# Editing a nanobody against a Pseudomonas DUF3305 protein

The target is a DUF3305 domain-containing protein from Pseudomonas: MKKLEFELQPLRVPSDWTITINNLYEIELTPETAHWFSSSVLLGGARQSTGYCFDSRVEPEGDPKGEFVVEFLTIKYDRKGEPIGDSAKTLEIFRTTCKKKYIEKIEQYMREN

The starting nanobody, numbered sequentially along its chain, is: QWQLVESGGGLVQAGGSLRLSCTASGRDFGNTYAGWYRQTAGNEREWVAFILRLGMTLYADSVKGRFTISRDNAKNTVYLQMNSLKPEDTAVYYCARIEYKVGSDDSKRYWGQGTPVTVSS

In silico complex, binder last:
Amino acid sequence: MKKLEFELQPLRVPSDWTITINNLYEIELTPETAHWFSSSVLLGGARQSTGYCFDSRVEPEGDPKGEFVVEFLTIKYDRKGEPIGDSAKTLEIFRTTCKKKYIEKIEQYMREN
Amino acid sequence: QWQLVESGGGLVQAGGSLRLSCTASGRDFGNTYAGWYRQTAGNEREWVAFILRLGMTLYADSVKGRFTISRDNAKNTVYLQMNSLKPEDTAVYYCARIEYKVGSDDSKRYWGQGTPVTVSS
């Protein structure tokens, strides 16, 4: 499919954060674009040194009337740097229909943690 | 009463593939974290893969690049695709669903009964 004329959404990412998956394009959620928001993860990231991370998507997946949902959490790592999968702890779940607020919330989280 | 039912285990030759499934019934686990663990005789249960509530995945180093966890919330099912299997992957594989309360260290874990996997050399 060569209709992919969109660029990834520019994000302000602090240098010690890693964006671990990025399916977020510089487009708005509309009926015409909804399939671009159907990934199980739109945007996810981690700061391994502190254990802070986040994961996000649109719910329902690909729904033009859906909400952006972000889970903010911590994960512990062992001394070899491997994640301890069952150590995840949810700090906050944030929901908004506004893409701008979704991005701002994630960028704020990364700045403050 | 709820159930977690694993399937897809069995005997396979090294280098082969299996796909494990874990289907929940009697309860909607869509708001839970899900994972796969495995256990060999005489050893503690070992974490293999974890999928977070919104879909982010984590893997033990021993399976990265070979195993893929996924979920289908509409079917209340979690999958583990196991490729390039090795004899050391031989174990009983357990599906887990894990509920966390926001802002709490308490978790509640729900286990399946296990599906055996044997990888022959």
């Amino acid at each position: 499919m060569k209709k992919l004329e969109f660029e990834l959404q520019p994000l302000r990412v602090p240098s010690d954060w890693t964006i671990t998956i990025n399916n977020l394009y510089e487009i708005e959620l509309t009926p015409e674009t909804a399939h671009w928001f159907s990934s199980s993860v739109l945007l996810g990231g981690a700061r391994q040194s502190t254990g802070y991370c986040f994961d996000s998507r649109v719910e329902p997946e690909g729904d033009p009337k859906g909400e952006f949902v972000v889970e903010f959490l911590t994960i512990k790592y062992d001394r070899k740097g491997e994640p301890i999968g069952d150590s995840a702890k949810t700090l906050e779940i944030f929901r908004t229909t506004c893409k701008k607020k979704y991005i701002e919330k994630i960028e704020q989280y990364m700045r403050e943690n | 009463q709820w159930q977690l039912v694993e399937s897809g285990g069995g005997l396979v030759q090294a280098g082969g593939s299996l796909r494990l499934s874990c289907t929940a019934s009697g309860r909607d686990f869509g708001n839970t974290y899900a994972g796969w663990y495995r256990q060999t005789a005489g050893n503690e249960r070992e974490w293999v893969a974890f999928i977070l509530r919104l879909g982010m995945t984590l893997y033990a180093d021993s399976v990265k690049g070979r195993f893929t966890i996924s979920r289908d919330n509409a079917k209340n099912t979690v999958y583990l695709q196991m490729n390039s299997l090795k004899p050391e992957d031989t174990a009983v594989y357990y599906c887990a669903r894990i509920e966390y309360k926001v802002g709490s260290d308490d978790s509640k874990r729900y286990w399946g009964q296990g599906t055996p996997v044997t990888v022959s050399s």

Every structure, gain, loss and neutral effect described here is computed rather than measured.

## CDR2 and the target's strands

The starting nanobody is the first template, and round 1 makes the edit L54H in its CDR2. The leucine nestles among target residues D55, S56, R57, V69, V70 and E71. The edit is predicted to impair binding severely. The variant cannot be placed reliably on the target, perhaps because a rigid, polar ring fits poorly where leucine sits.

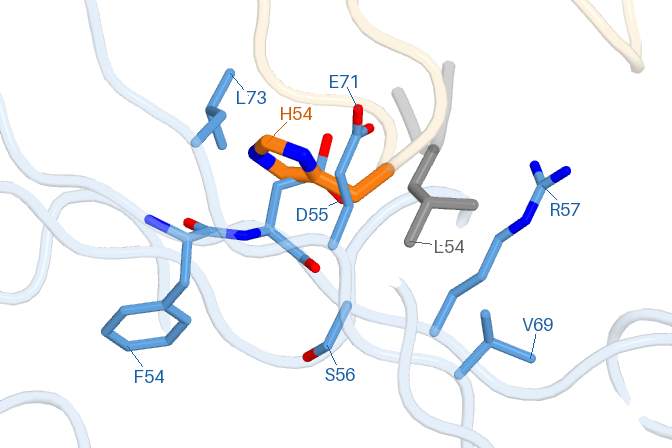
L54H is overlaid on the template's pose near target D55, R57, V69 and E71, with the old side chain gray, the new one orange and target residues blue. Only one of the repeated predictions is pictured each time, with dashes for its possible hydrogen bonds; only those that persist from model to model count as bonds in the text.

Round 2 tries R53K. The binder's arginine forms a salt bridge with target E71, hydrogen-bonds to T90 and touches I93. Lysine ranks worse. No dependable pose emerges, but charge alone seems insufficient: arginine's broad guanidinium group can engage E71 and T90 together more easily than a single amine can.

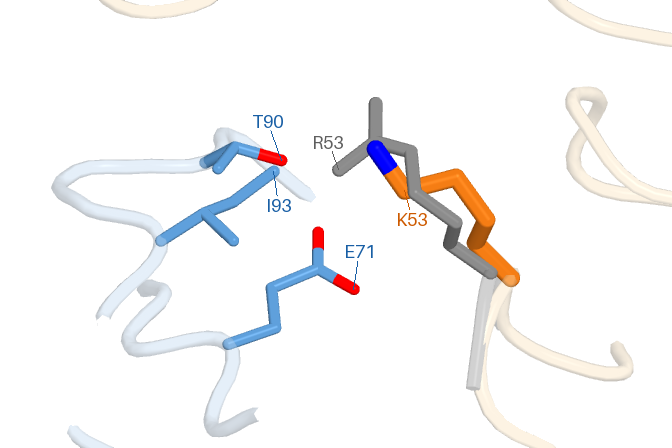
R53K is shown with target E71, T90 and I93.

In round 3, G55P replaces a binder glycine that only grazes target S40, V41 and D55. The modelled interaction gets much weaker. The variant's placement is uncertain; proline may crowd the target or forbid a backbone turn that glycine allows.

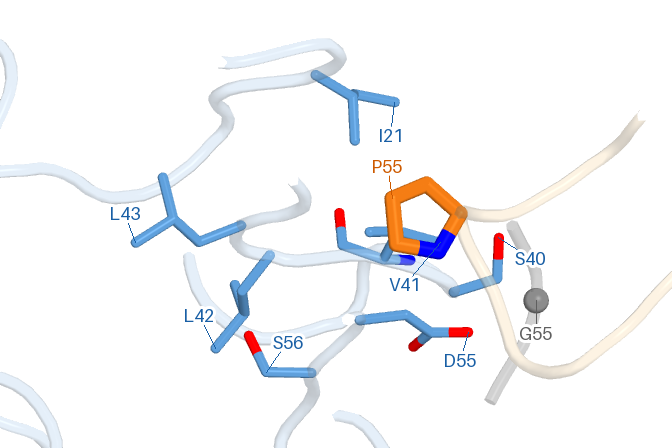
G55P is overlaid on the template's pose beside target S40, V41 and D55.

Round 4 adds a hydroxyl through F50Y, where the binder's phenylalanine rests against G85 in a target loop. This is expected to reduce affinity. With no trustworthy pose, one can only infer that a polar group is unwelcome here.

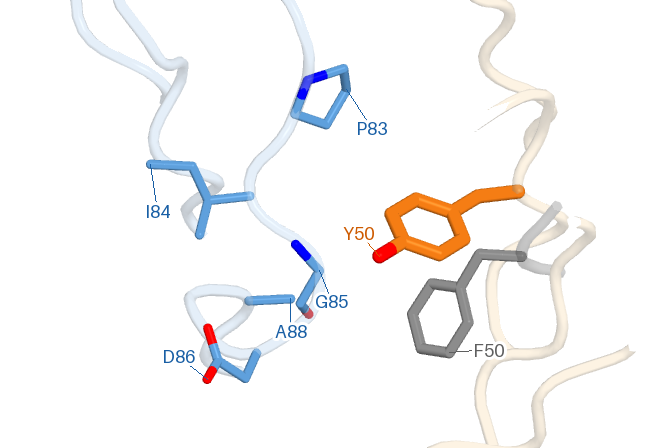
F50Y appears with target I84, G85 and D86.

Round 5 makes R53P, replacing the arginine that links target E71 and T90. By the score, the variant is far inferior. Its binding geometry is unresolved, but proline offers neither charge nor a hydrogen-bond donor and restricts the backbone, which could explain a heavier penalty than lysine's.

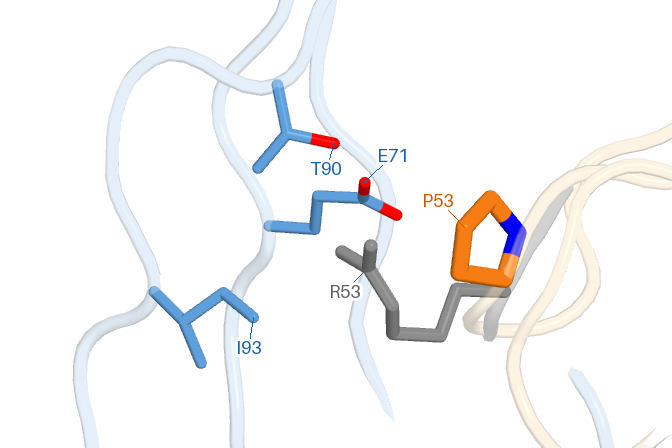
R53P is drawn beside target E71, T90 and I93.

With L54A, round 6 shortens the leucine lying across the target strands that carry D55 and E71. The design ranks worse and yields no clear pose. Alanine probably leaves space unfilled, a milder fault than histidine's apparent mismatch. The starting nanobody remains the template.

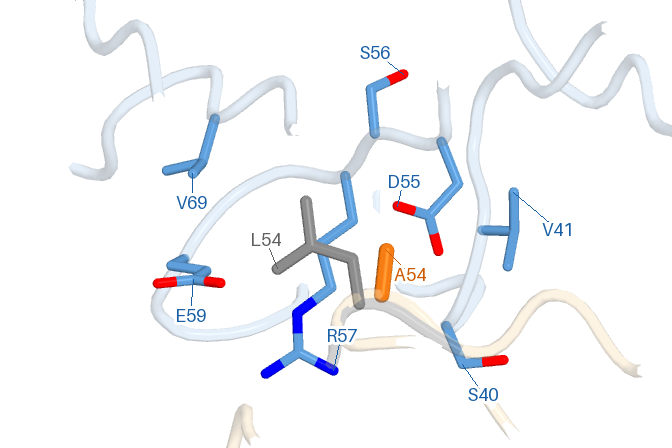
L54A is shown among target D55, S56, R57 and V69.

## CDR3 and CDR2 around target G85 to T90 and D55

Round 7 brings Y100Q to CDR3. The tyrosine leans on target A88 and hydrogen-bonds to the backbone of D86 and A88. The edit is predicted to improve binding greatly, and this variant becomes the template.

Glutamine lies against target K89 and T90, hydrogen-bonding to both the backbone and side chain of T90. Its slim amide, both donor and acceptor, seems well matched to this strand. Elsewhere, binder Y33 gains a hydrogen bond to the T90 backbone, while binder W47 and L52 pick up target D86 and A88, respectively.

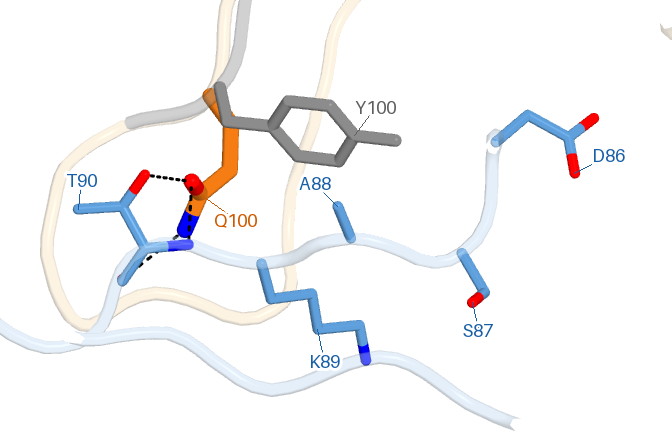
Y100Q appears with target D86, A88, K89 and T90.

Round 8 tests M56H in CDR2, where methionine touches target D55 and hydrogen-bonds to it through the backbone. Predicted binding is about unchanged, so the template keeps methionine. Histidine makes its own hydrogen bond to D55 and reaches target V41, but binder L52, L54 and L58 lose contact with target A88, S56 and I75, respectively. Gains and losses may cancel.

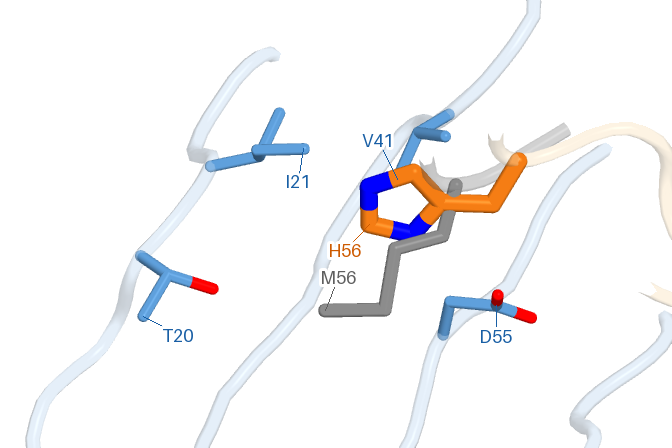
M56H is shown beside target V41 and D55.

In round 9, F50L removes the ring that now covers target G85 and D86. The variant ranks about level and is not carried forward. Leucine retains the G85 contact, and binder L52 shifts from target A88 to L73. A nonpolar side chain apparently suffices without being aromatic.

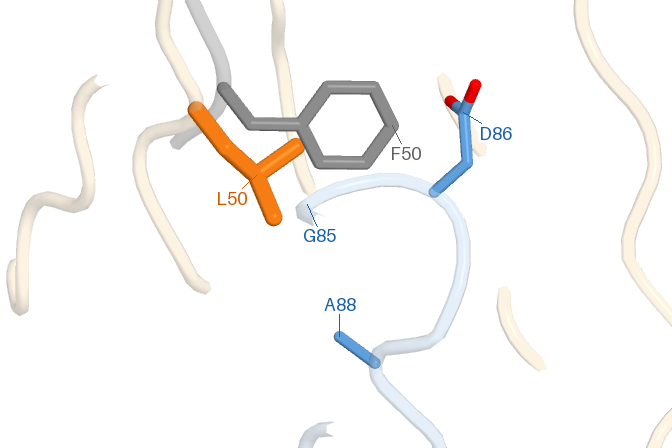
F50L is drawn with target G85, D86 and A88.

Round 10 applies Q100W to the glutamine bonded to target T90. The modelled interaction becomes far weaker. Tryptophan touches only target K89, leaving the T90 bonds unmade. Together with tyrosine's result, this suggests that well-placed polar groups matter more here than aromatic surface.

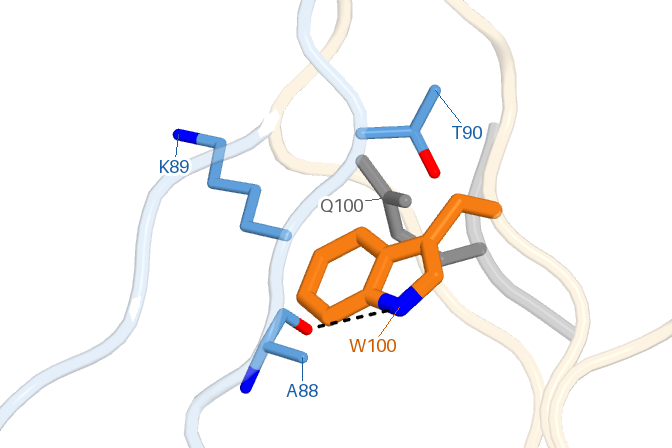
Q100W appears beside target A88, K89 and T90.

Round 11 makes F50H, again at the phenylalanine over target G85 and D86. The result is inferior by the score. Histidine merely brushes D86, binder W47 loses target I84 and D86, and binder Y33 loses its bond to the T90 backbone. As with tyrosine, polarity is the likely problem.

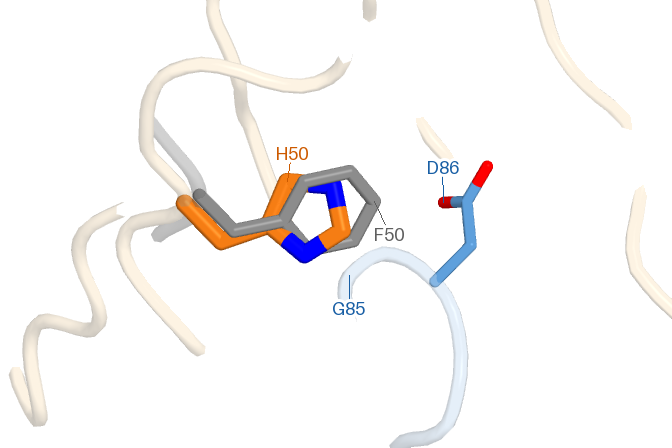
F50H is shown with target G85 and D86.

## CDR3 along target D86 to I93

Round 12 introduces V102I at a binder valine that sits against target T90 and E92. Little change in affinity is expected, and valine stays. Isoleucine meets the same residues, so its extra carbon seems tolerated without adding anything.

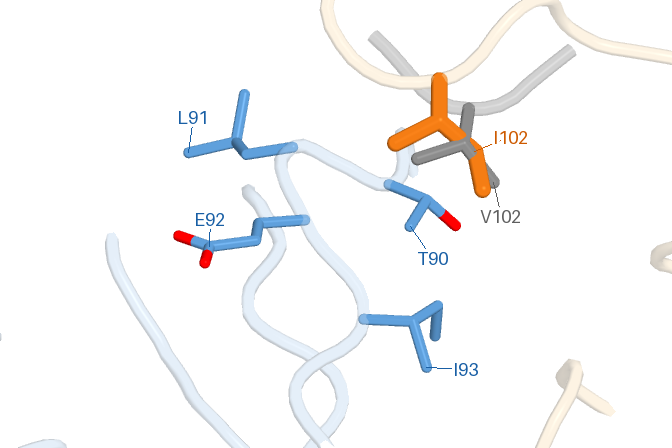
V102I is drawn beside target T90 and E92.

In round 13, D105W replaces the binder aspartate that forms a salt bridge with target K89. This is predicted to impair binding. Tryptophan lies against the lysine, while binder Q100 trades its packing and side-chain bond with T90 for a bond to the target's A88 backbone. The ring probably cannot make up for the lost charge pair and the disturbed glutamine.

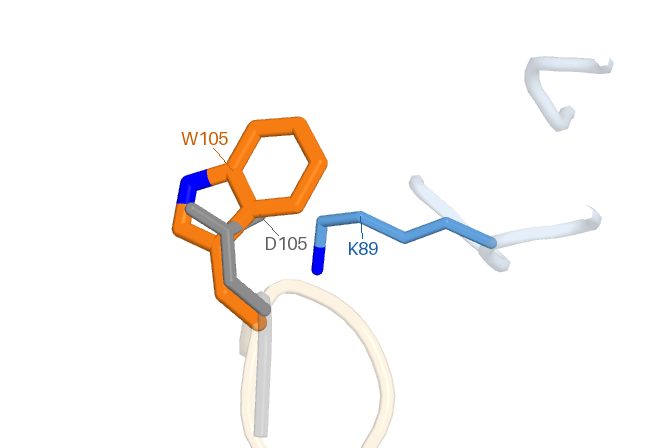
D105W appears with target K89.

Round 14 makes V102H at the valine adjoining target T90 and E92. It ranks far worse. Histidine only skims target I93, and binder Q100 loses its packing against T90 while gaining a bond to the A88 backbone. Binder W47 and L58 also lose target D86 and G85, respectively. A flat, polar ring seems unable to sit where branched aliphatic groups fit.

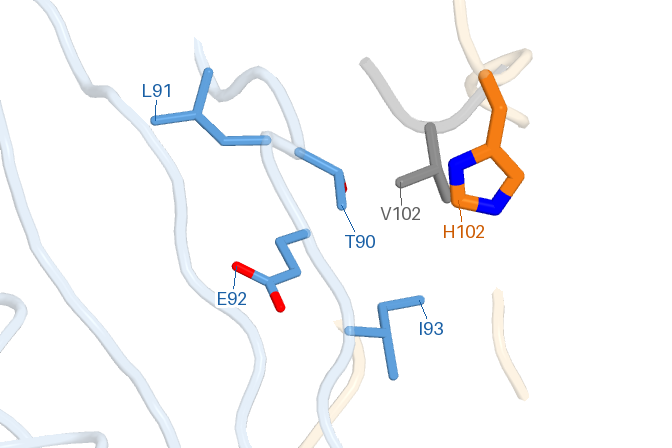
V102H is shown near target T90, E92 and I93.

Round 15 tries R109T. The binder's arginine pairs with the charge of target D86 and hydrogen-bonds to its backbone. The edit is expected to reduce affinity. Threonine makes no lasting contact, binder W47 loses target I84 and D86, and binder L58 loses G85. Arginine's reach and charge may help hold this target loop against the nanobody.

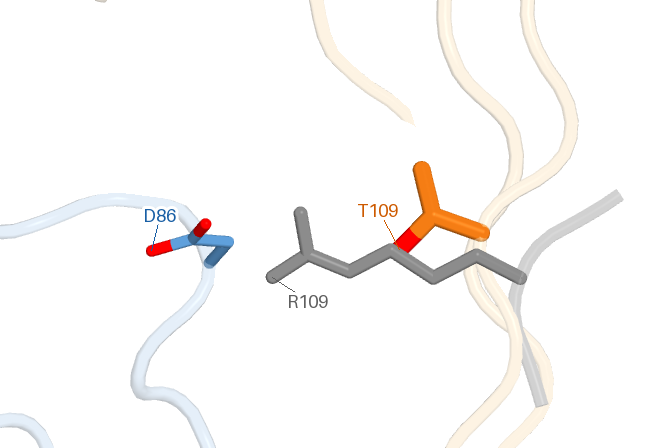
R109T is drawn with target D86.

With G103Y, round 16 adds a side chain to a binder glycine that bonds backbone to backbone with target T90. The modelled interaction gets weaker. That bond survives and tyrosine reaches target L91, but binder Y33 and Q100 each lose a hydrogen bond to T90, and binder W47 loses D86. The added bulk likely unsettles nearby contacts. The template still carries only Y100Q.

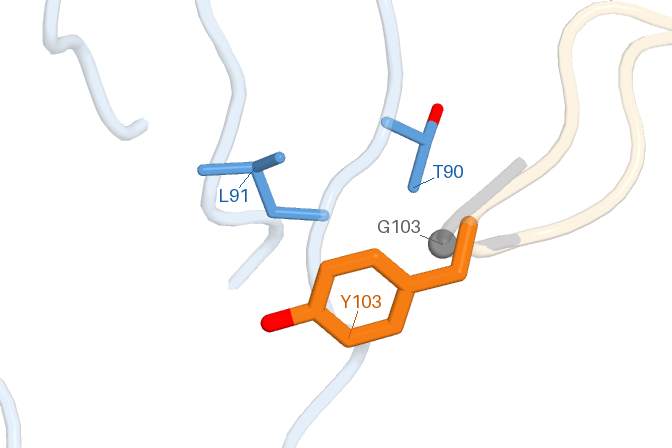
G103Y appears beside target T90 and L91.

## CDR2 between target L73 and A88

Round 17 makes L52P, where the binder's leucine touches target A88 in the template. The variant is superior by the score and becomes the new template. Proline settles against target L73, and binder R53 gains a backbone hydrogen bond to E71, although binder Y33 loses its bond to E71 and binder R109 its bond to the D86 backbone. Proline may hold CDR2 in a shape that suits the target strand.

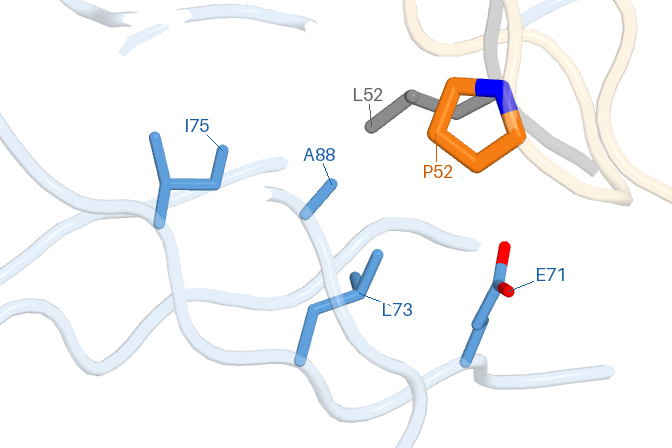
L52P is shown with target E71, L73 and A88.

## The whole interface

The best design, L52P+Y100Q, ranks far better than the start and has a confidently predicted interface: QWQLVESGGGLVQAGGSLRLSCTASGRDFGNTYAGWYRQTAGNEREWVAFIPRLGMTLYADSVKGRFTISRDNAKNTVYLQMNSLKPEDTAVYYCARIEQKVGSDDSKRYWGQGTPVTVSS

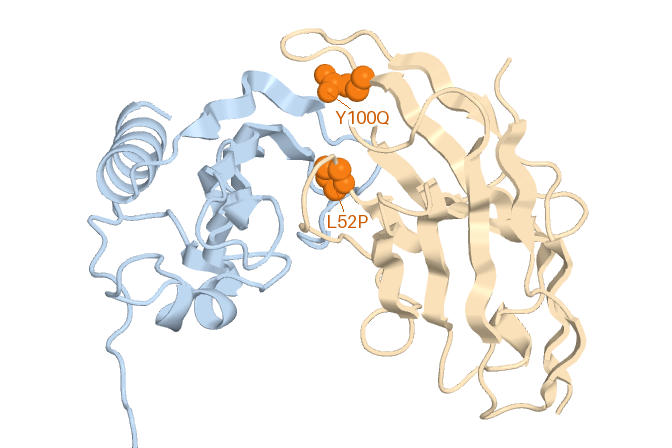
The final complex shows the target in pale blue and the binder in pale orange, with the side chains from L52P+Y100Q as orange spheres.

The predictions favor a binder that surrounds target T90 with hydrogen bonds, here from Y33, R53, Q100 and the G103 backbone. In CDR3, they prefer glutamine to large aromatics at 100, valine or isoleucine at 102, and glycine to tyrosine at 103. They also favor complementary charges, with binder D105 facing target K89 and arginine retained at 109, though its salt bridge to target D86 is not among the final model's contacts.

In CDR2, the preferred side chains are arginine at 53 for target E71 and T90, leucine at 54 across the strands, and a nonpolar residue at 50 over target G85. Position 56 accepts methionine or histidine. Proline is favored at 52 but strongly disfavored at 53 and 55.

The edits to avoid, by these predictions, are polar rings at binder positions 50, 54 and 102, shortening L54, and bulky replacements that win a new contact at the expense of a salt bridge or the bonds to target T90.